Biochemist: The target is a HIT domain-containing protein: MAIIYETENFILESHEKPEVDRLEGGHIKISPKIGIEDRTKLTPKQAIELMRLTMLAGEAMKTAMGKSGVEIGRINYQDNGNWTPHLHIHLYGRVKDATIQKYGDPIISGHREEYKPLNGEDIENMEKAIDDLLKEEKFSEVNWKLT

The starting minibinder is: SVRIVITEEQLARYFDQAVELGLIGPESIGDPEAALAEAEAAADRPLDSREFDFLEDFIRFLKFEIEEQRRARQ

Modelled complex:
């Protein structure tokens, strides 16, 4: 799995078995580096760190996929956690004209072999978008009280 | 390489669930090296997204546990 970005307590990764095909918006996830059962077990500092990362990742995903001609209309965030005793935040790109994961419907669970992960160019565009966003005051660590 | 740390209780739940999902044999419970070999073999078959997420976590946690055991033996 390709690591896109890393914070003190979390990893942002491209999902190798996506539930949304890259051309329909793609699938990335955030995983904690430490054993955290679910969001109710986050410390306040970890919760602030995670919220900032979810916002950063979502904006970067829209920018990066847009460079590949994939116009994301909305990011869906999911941390149901029913199958792993460990917190994960899934980000699903949603494209309005998607034919499989239809925009108006909840994500249908399950990977299919025809669903392709983000490719190398998508990941490079994610990394660049994140670098650019981190220069904005909205995402400064001081503004988020992380320093 | 990313270092991931979990509690003994969390790891025990991962072992139990890995057996329930058929990813390792019950004889590998509490044996991180045996479980890792079985988990890596399971990773070579077609996996659903949920199985992949679980297995990726489990492999990472097992590698961490094995490194901890090696360090403790020094």
């Amino acid at each position: 799995m390709a690591i896109i970005y890393e914070t003190e307590n979390f990893i942002l990764e491209s999902h190798e078995k996506p539930e949304v095909d890259r051309l329909e918006g793609g699938h990335i996830k955030i995983s904690p580096k430490i054993g955290i059962e679910d969001r109710t077990k986050l410390t306040p500092k970890q919760a602030i760190e995670l919220m900032r990362l979810t916002m950063l990742a979502g904006e970067a995903m829209k920018t990066a996929m847009g460079k590949s001609g994939v116009e994301i209309g909305r990011i869906n965030y999911q941390d149901n956690g029913n199958w792993t005793p460990h917190l994960h935040i899934h980000l699903y790109g949603r494209v309005k004209d998607a034919t499989i994961q239809k925009y108006g419907d909840p994500i249908i669970s399950g990977h299919r072999e025809e669903y392709k992960p983000l490719n190398g160019e998508d990941i490079e565009n994610m990394e660049k978008a994140i670098d650019d966003l981190l220069k904005e005051e909205k995402f400064s660590e001081v503004n988020w009280k992380l320093t | 390489s990313v270092r991931i740390v979990i509690t003994e209780e969390q790891l025990a739940r991962y072992f139990d669930q890995a057996v329930e999902l058929g990813l390792i044999g019950p004889e590998s419970i509490g044996d991180p090296e045996a479980a890792l070999a079985e988990a890596e073999a399971a990773a070579d078959r077609p996996l659903d997204s949920r199985e992949f997420d679980f297995l990726e976590d489990f492999i990472r946690f097992l590698k961490f546990e094995i490194e901890e055991q090696r360090r403790a033996r020094q």

All structures and outcomes here are computed predictions, not measurements.

What does I4→N do in the binder's N-terminal loop?

Structural biologist: It ranks about the same. Neither the hydrophobic isoleucine nor the polar asparagine gives a reliably placed binder, so the starting design stays as the baseline.

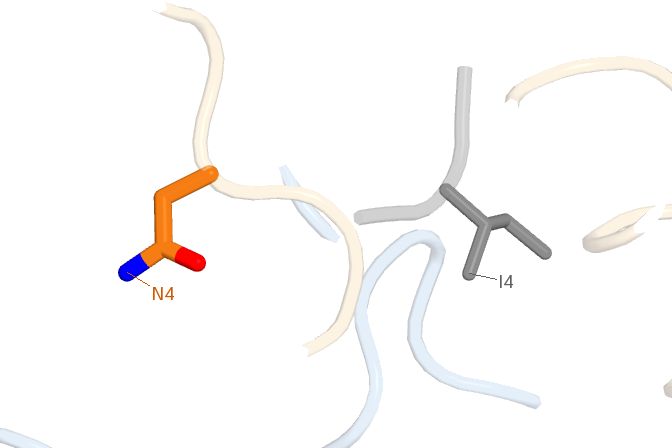
I4→N, with the old binder overlaid on the new pose, the old side chain gray, the new one orange, and no target residue (otherwise blue) near enough to draw. Only one of the repeated predictions is pictured each time, with dashes for its possible hydrogen bonds; the text follows the consensus of the predictions, so the two can differ.

Biochemist: And R3→Y/I4→S in that loop?

Structural biologist: The calculation strongly favors it, and it becomes the baseline. The binder now has a defined position: its Y3 rests against target S31, K33 and H86, and its S4 forms a backbone-to-backbone hydrogen bond with K33. An aromatic ring may suit that lysine's surroundings better than a positive arginine, but the two replacements can't be credited separately.

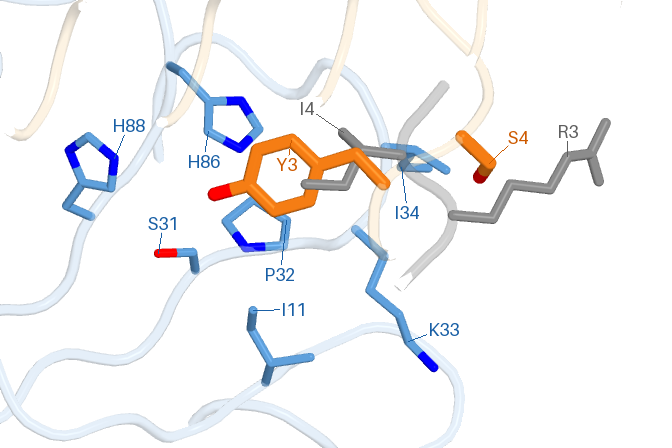
R3→Y/I4→S, with target residues including S31, K33, I34 and H86.

Biochemist: What about Y14→F in the first helix?

Structural biologist: It ranks better and is carried forward. Without its hydroxyl, the ring keeps target T84 and P85 and also reaches H86, which suggests a snugger fit. Binder Q10 shifts its hydrogen bond from the backbone of target G35 to that of P85. Binder I6 and R13 gain contact with target G35 and E37, respectively, though binder S49 loses its hydrogen bond to target H15.

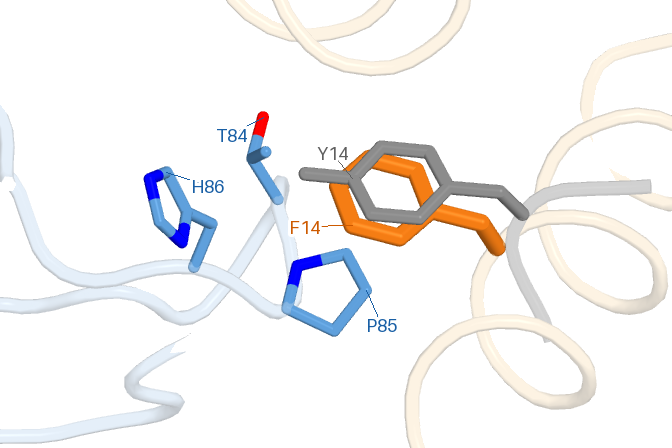
Y14→F beside target T84, P85 and H86.

Biochemist: How does V2→F/F61→H fare?

Structural biologist: It ranks far worse. Binder F2 sits more fully against target I3 and I11 than valine does. In the third helix, however, binder F61 covers target I34, G35 and H86, whereas the more polar histidine only grazes H86. That loss may outweigh any gain in the loop.

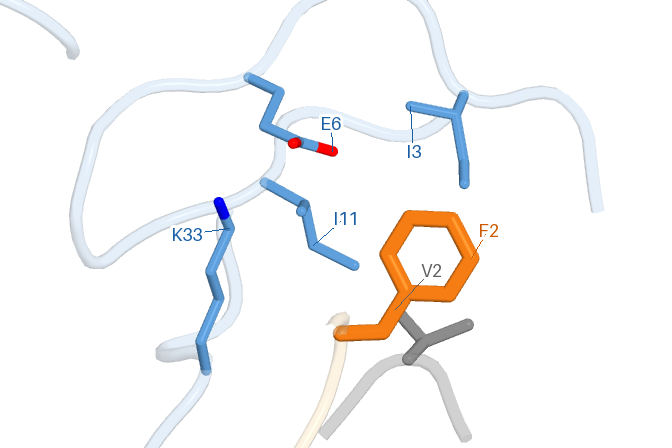
V2→F near target I3, E6, I11 and K33.

Biochemist: What happens with S4→D alone?

Structural biologist: The modelled interaction gets weaker. The backbone hydrogen bond to target K33 disappears, and aspartate only brushes target I34. Serine may better support the loop shape that this bond needs.

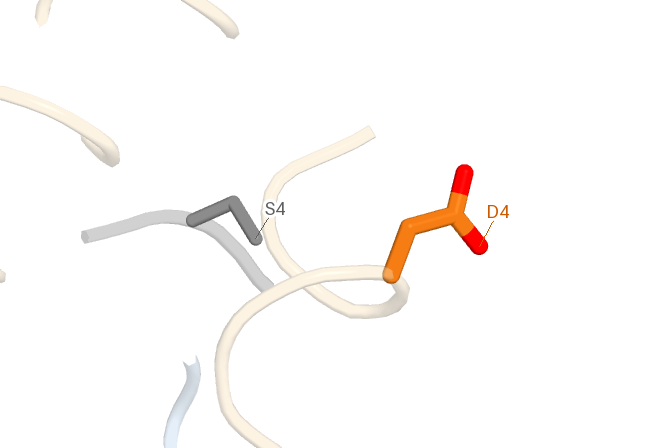
S4→D, with the old binder overlaid on the new pose and no target residue close enough to draw.

Biochemist: And S49→Q/R50→N in the third helix?

Structural biologist: That variant is strongly disfavored. Binder position 50 still meets target W83. At 49, glutamine keeps target E19 but loses serine's packing against target K17 and its hydrogen bond to that backbone, so the longer side chain may fit poorly. Binder D53 also loses packing against target H15.

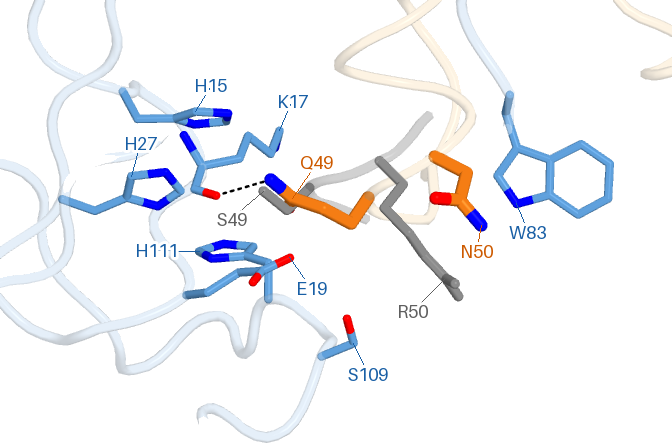
S49→Q/R50→N, with target residues including H15, K17, E19 and W83.

Biochemist: What of Q10→T/R50→D/F52→Y?

Structural biologist: It is predicted to be very harmful, and the binder's placement becomes uncertain. In the baseline, binder Q10 hydrogen-bonds to target P85, binder R50 lies against target W83, and binder F52 covers target H15, E16 and K17. With a shorter side chain, a reversed charge and an added hydroxyl arriving together, the cause is unresolved.

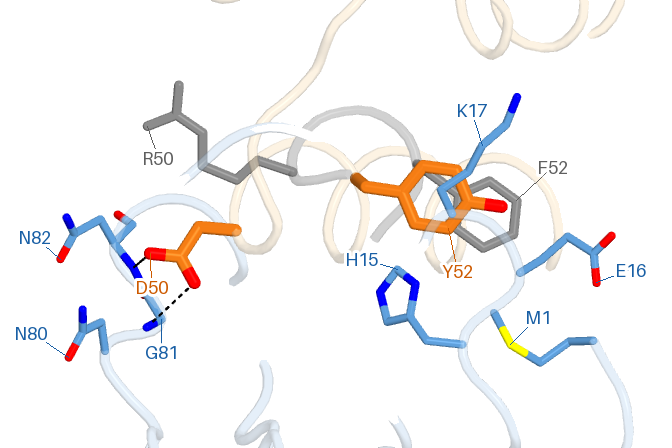
F52→Y/R50→D, with target residues including H15, E16, K17 and N82.

Biochemist: How about Q10→L/F14→I/E51→Y?

Structural biologist: This ranks far worse. Leucine cannot make glutamine's side-chain hydrogen bond to target P85, and isoleucine merely skims P85 where the ring spans T84 to H86. Binder Y51 gains packing against target W83, but binder Y3 and S4 lose their contacts with target K33.

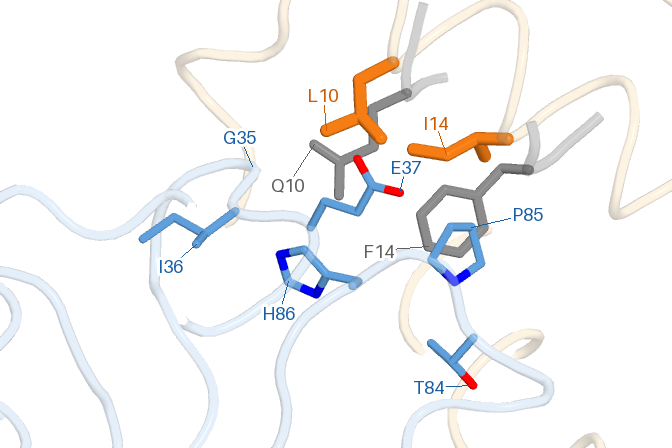
Q10→L/F14→I amid target G35 to E37 and T84 to H86.

Biochemist: And V2→I/L21→R/E51→K?

Structural biologist: The modelled interaction gets stronger, making this the baseline. Binder I2 settles against the hydrophobic target I3 and I11, which valine hardly reaches. In the first helix, R21 keeps leucine's contact with target W83 and adds a hydrogen bond to its backbone. In the third, K51 lies against that tryptophan, which glutamate only grazes. Long positive side chains often suit an aromatic face, though this variant doesn't show which replacement matters.

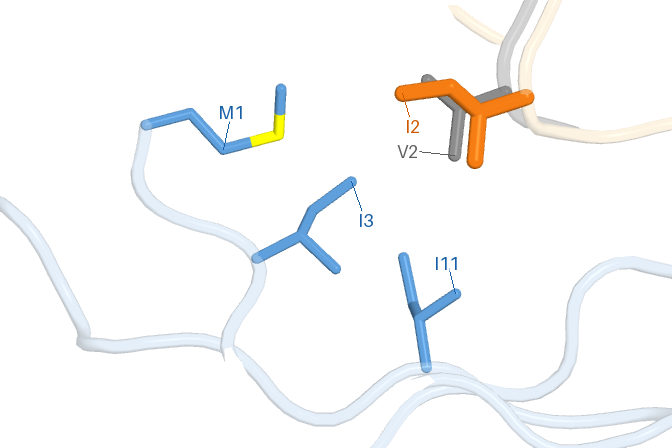
V2→I near target M1, I3 and I11.

Biochemist: What does Q17→E/R21→K/L47→F do?

Structural biologist: The calculation strongly disfavors it and finds no dependable arrangement. In the baseline, binder Q17 touches target P85, binder R21 bonds to target W83, and the binder's loop residue L47 just reaches target K17 and H111. Lysine may not reproduce arginine's hydrogen bonding, but either other replacement could be responsible.

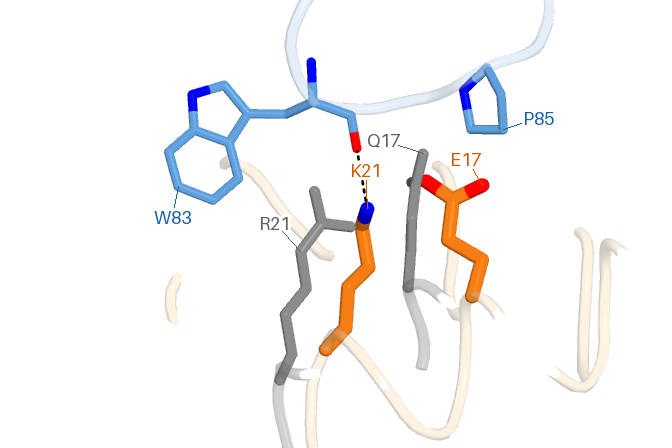
Q17→E/R21→K beside target W83 and P85.

Biochemist: And I2→V/F58→L?

Structural biologist: It ranks worse. Valine makes only glancing contact with target I3 and K33. Binder position 58, in the third helix, has no consistent target contact with either side chain, so contacts can't explain any effect there.

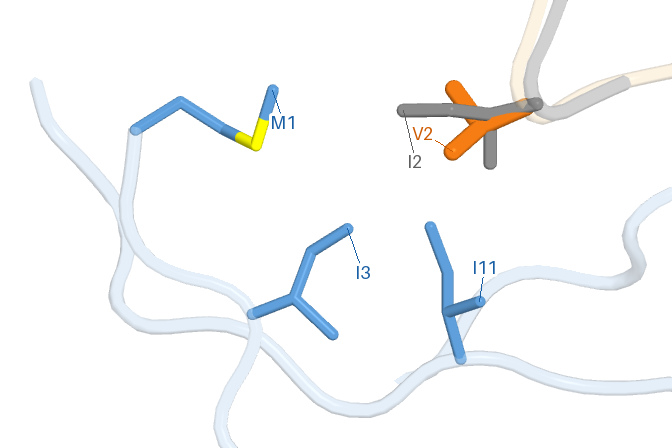
I2→V near target M1, I3 and I11.

Biochemist: How does L47→H/F54→L/F61→L compare?

Structural biologist: It is predicted to be very harmful, leaving no trustworthy pose. The baseline's F54, in the third helix, lies across target W83, T84 and P85, with its backbone hydrogen-bonded to T84, while its F61 covers target I34, G35 and H86. Leucines may be too small to replace those rings, although the loop replacement could contribute.

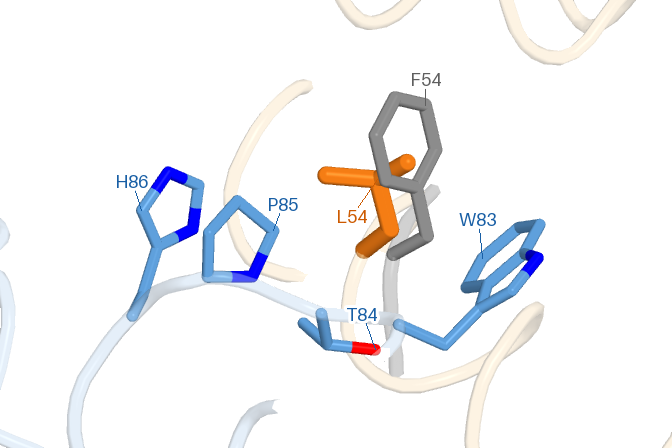
F54→L beside target W83, T84, P85 and H86.

Biochemist: What about F52→G/F54→K?

Structural biologist: It ranks far worse, and the binder can't be placed reliably. The rings facing target H15 to K17 and W83 to P85 are both gone. Lost packing is a plausible cause, and glycine may also loosen the helix.

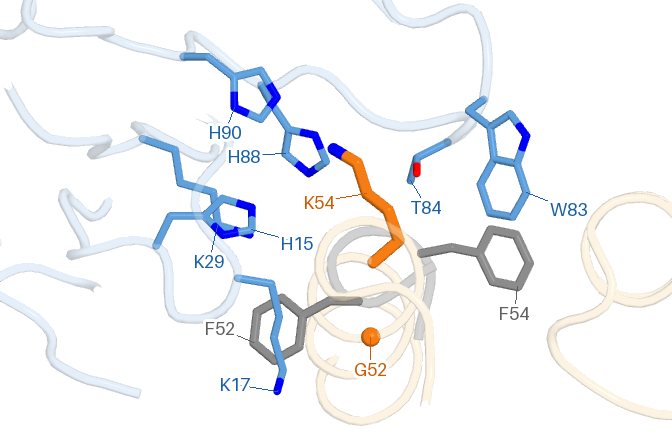
F54→K/F52→G overlaid on the earlier pose, with target residues including H15, K17, W83 and T84.

Biochemist: And I6→S/D57→T?

Structural biologist: The modelled interaction gets much weaker. In the loop, serine loses isoleucine's contact with target G35, and neighboring binder V5 loses its backbone bond to G35 and its packing against target I34. In the third helix, threonine still meets target T84 and H86, but hydrogen-bonds to H86 instead of H88. Either disturbance could matter.

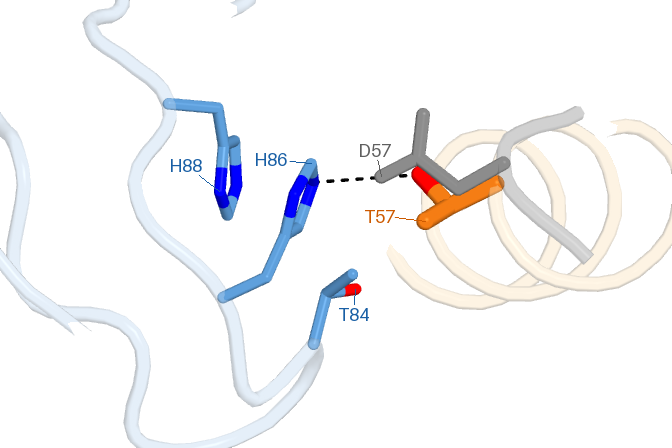
D57→T beside target T84, H86 and H88.

Biochemist: What does I2→V do by itself?

Structural biologist: It is predicted to be harmless, ranking about the same, and the baseline keeps isoleucine. Valine still rests against target I11, though not I3. This suggests that F58→L caused the earlier decline, perhaps through the binder's own packing, and that the gain seen with V2→I came mainly from L21→R, E51→K or both.

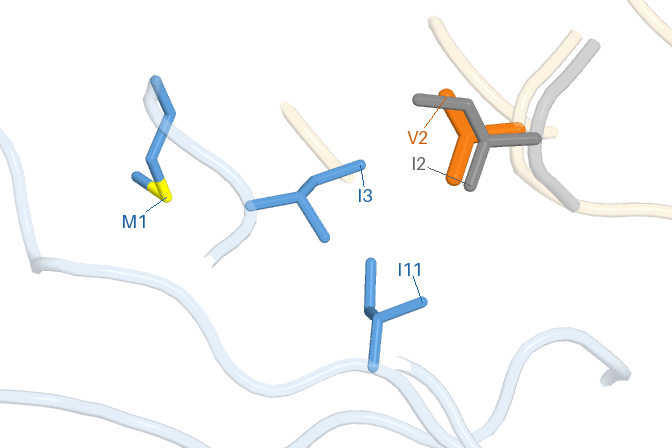
I2→V with target M1, I3 and I11.

Biochemist: How about Q10→L/F61→R?

Structural biologist: It is heavily disfavored, with no convincing placement. Leucine removes the amide that bonds to target P85, and arginine puts a charge where a ring meets target I34, G35 and H86. Their effects can't be separated.

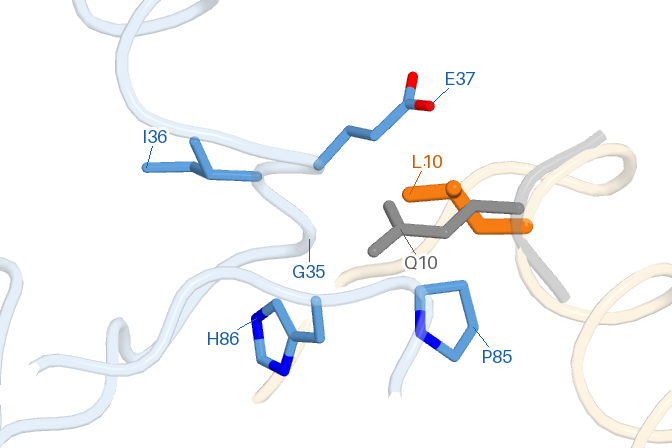
Q10→L near target G35, I36, E37, P85 and H86.

Biochemist: And F54→T/R60→L?

Structural biologist: That pair ranks far worse, and the pose becomes uncertain. Threonine probably can't cover target W83 to P85 as the ring does, and leucine can't form the salt bridge from the third helix's R60 to target E13.

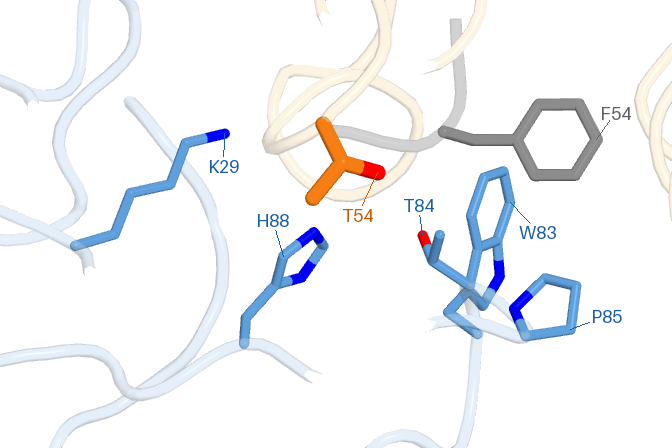
F54→T overlaid on the earlier pose, with target K29, W83, T84, P85 and H88.

Biochemist: What happens with Y3→H/Q10→I/F14→Q?

Structural biologist: The calculation strongly disfavors it and settles on no reliable complex. The variant shrinks the ring against target K33 and H86, removes the amide bonding to target P85, and puts a polar chain in place of the ring over target T84 to H86. Any of these might contribute.

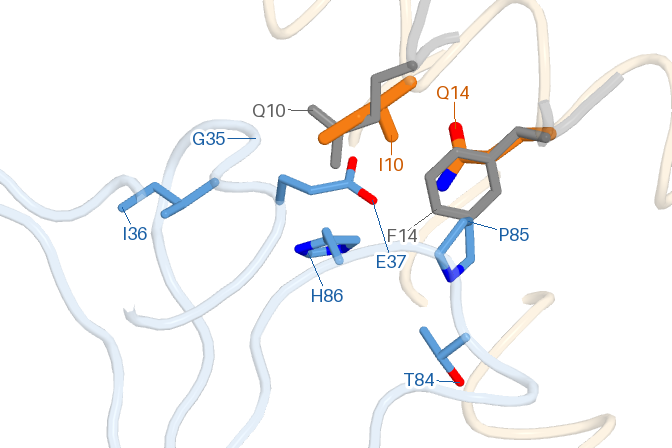
Q10→I/F14→Q amid target G35 to E37 and T84 to H86.

Biochemist: Which design ranks best overall?

Structural biologist: The one carrying V2→I/R3→Y/I4→S/Y14→F/L21→R/E51→K, which ranks far better than the start and has a confidently predicted interface: SIYSVITEEQLARFFDQAVERGLIGPESIGDPEAALAEAEAAADRPLDSRKFDFLEDFIRFLKFEIEEQRRARQ

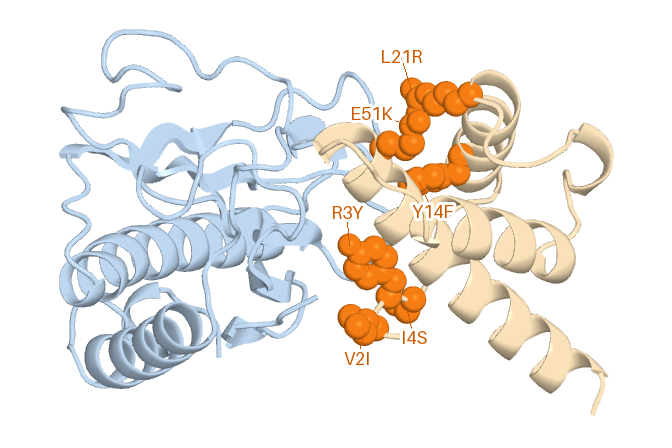
The final complex, with the target pale blue, the binder pale orange and side chains that differ from the start as orange spheres.

Biochemist: So what does this target want from a binder?

Structural biologist: The predictions favor a loop running along target K33 to G35, with tyrosine at binder position 3, serine at 4, backbone hydrogen bonds from 4 and 5, and either isoleucine or valine at 2. They favor phenylalanine over tyrosine at 14, against target T84 to H86, and long positive side chains at 21 and 51, as a pair, beside target W83.

The best model also keeps binder phenylalanines 52, 54 and 61, surrounded by polar links from binder to target: Q10 to P85, S49 to H15 and K17, D53 and E56 to K29, D57 to H88, and R60 to E13. Support for these comes from modelled contacts and combined replacements, so their individual weights are uncertain. The predictions argue against aspartate at 4, against trading the phenylalanines for smaller or polar residues, probably including F58, and against stripping out those polar partners.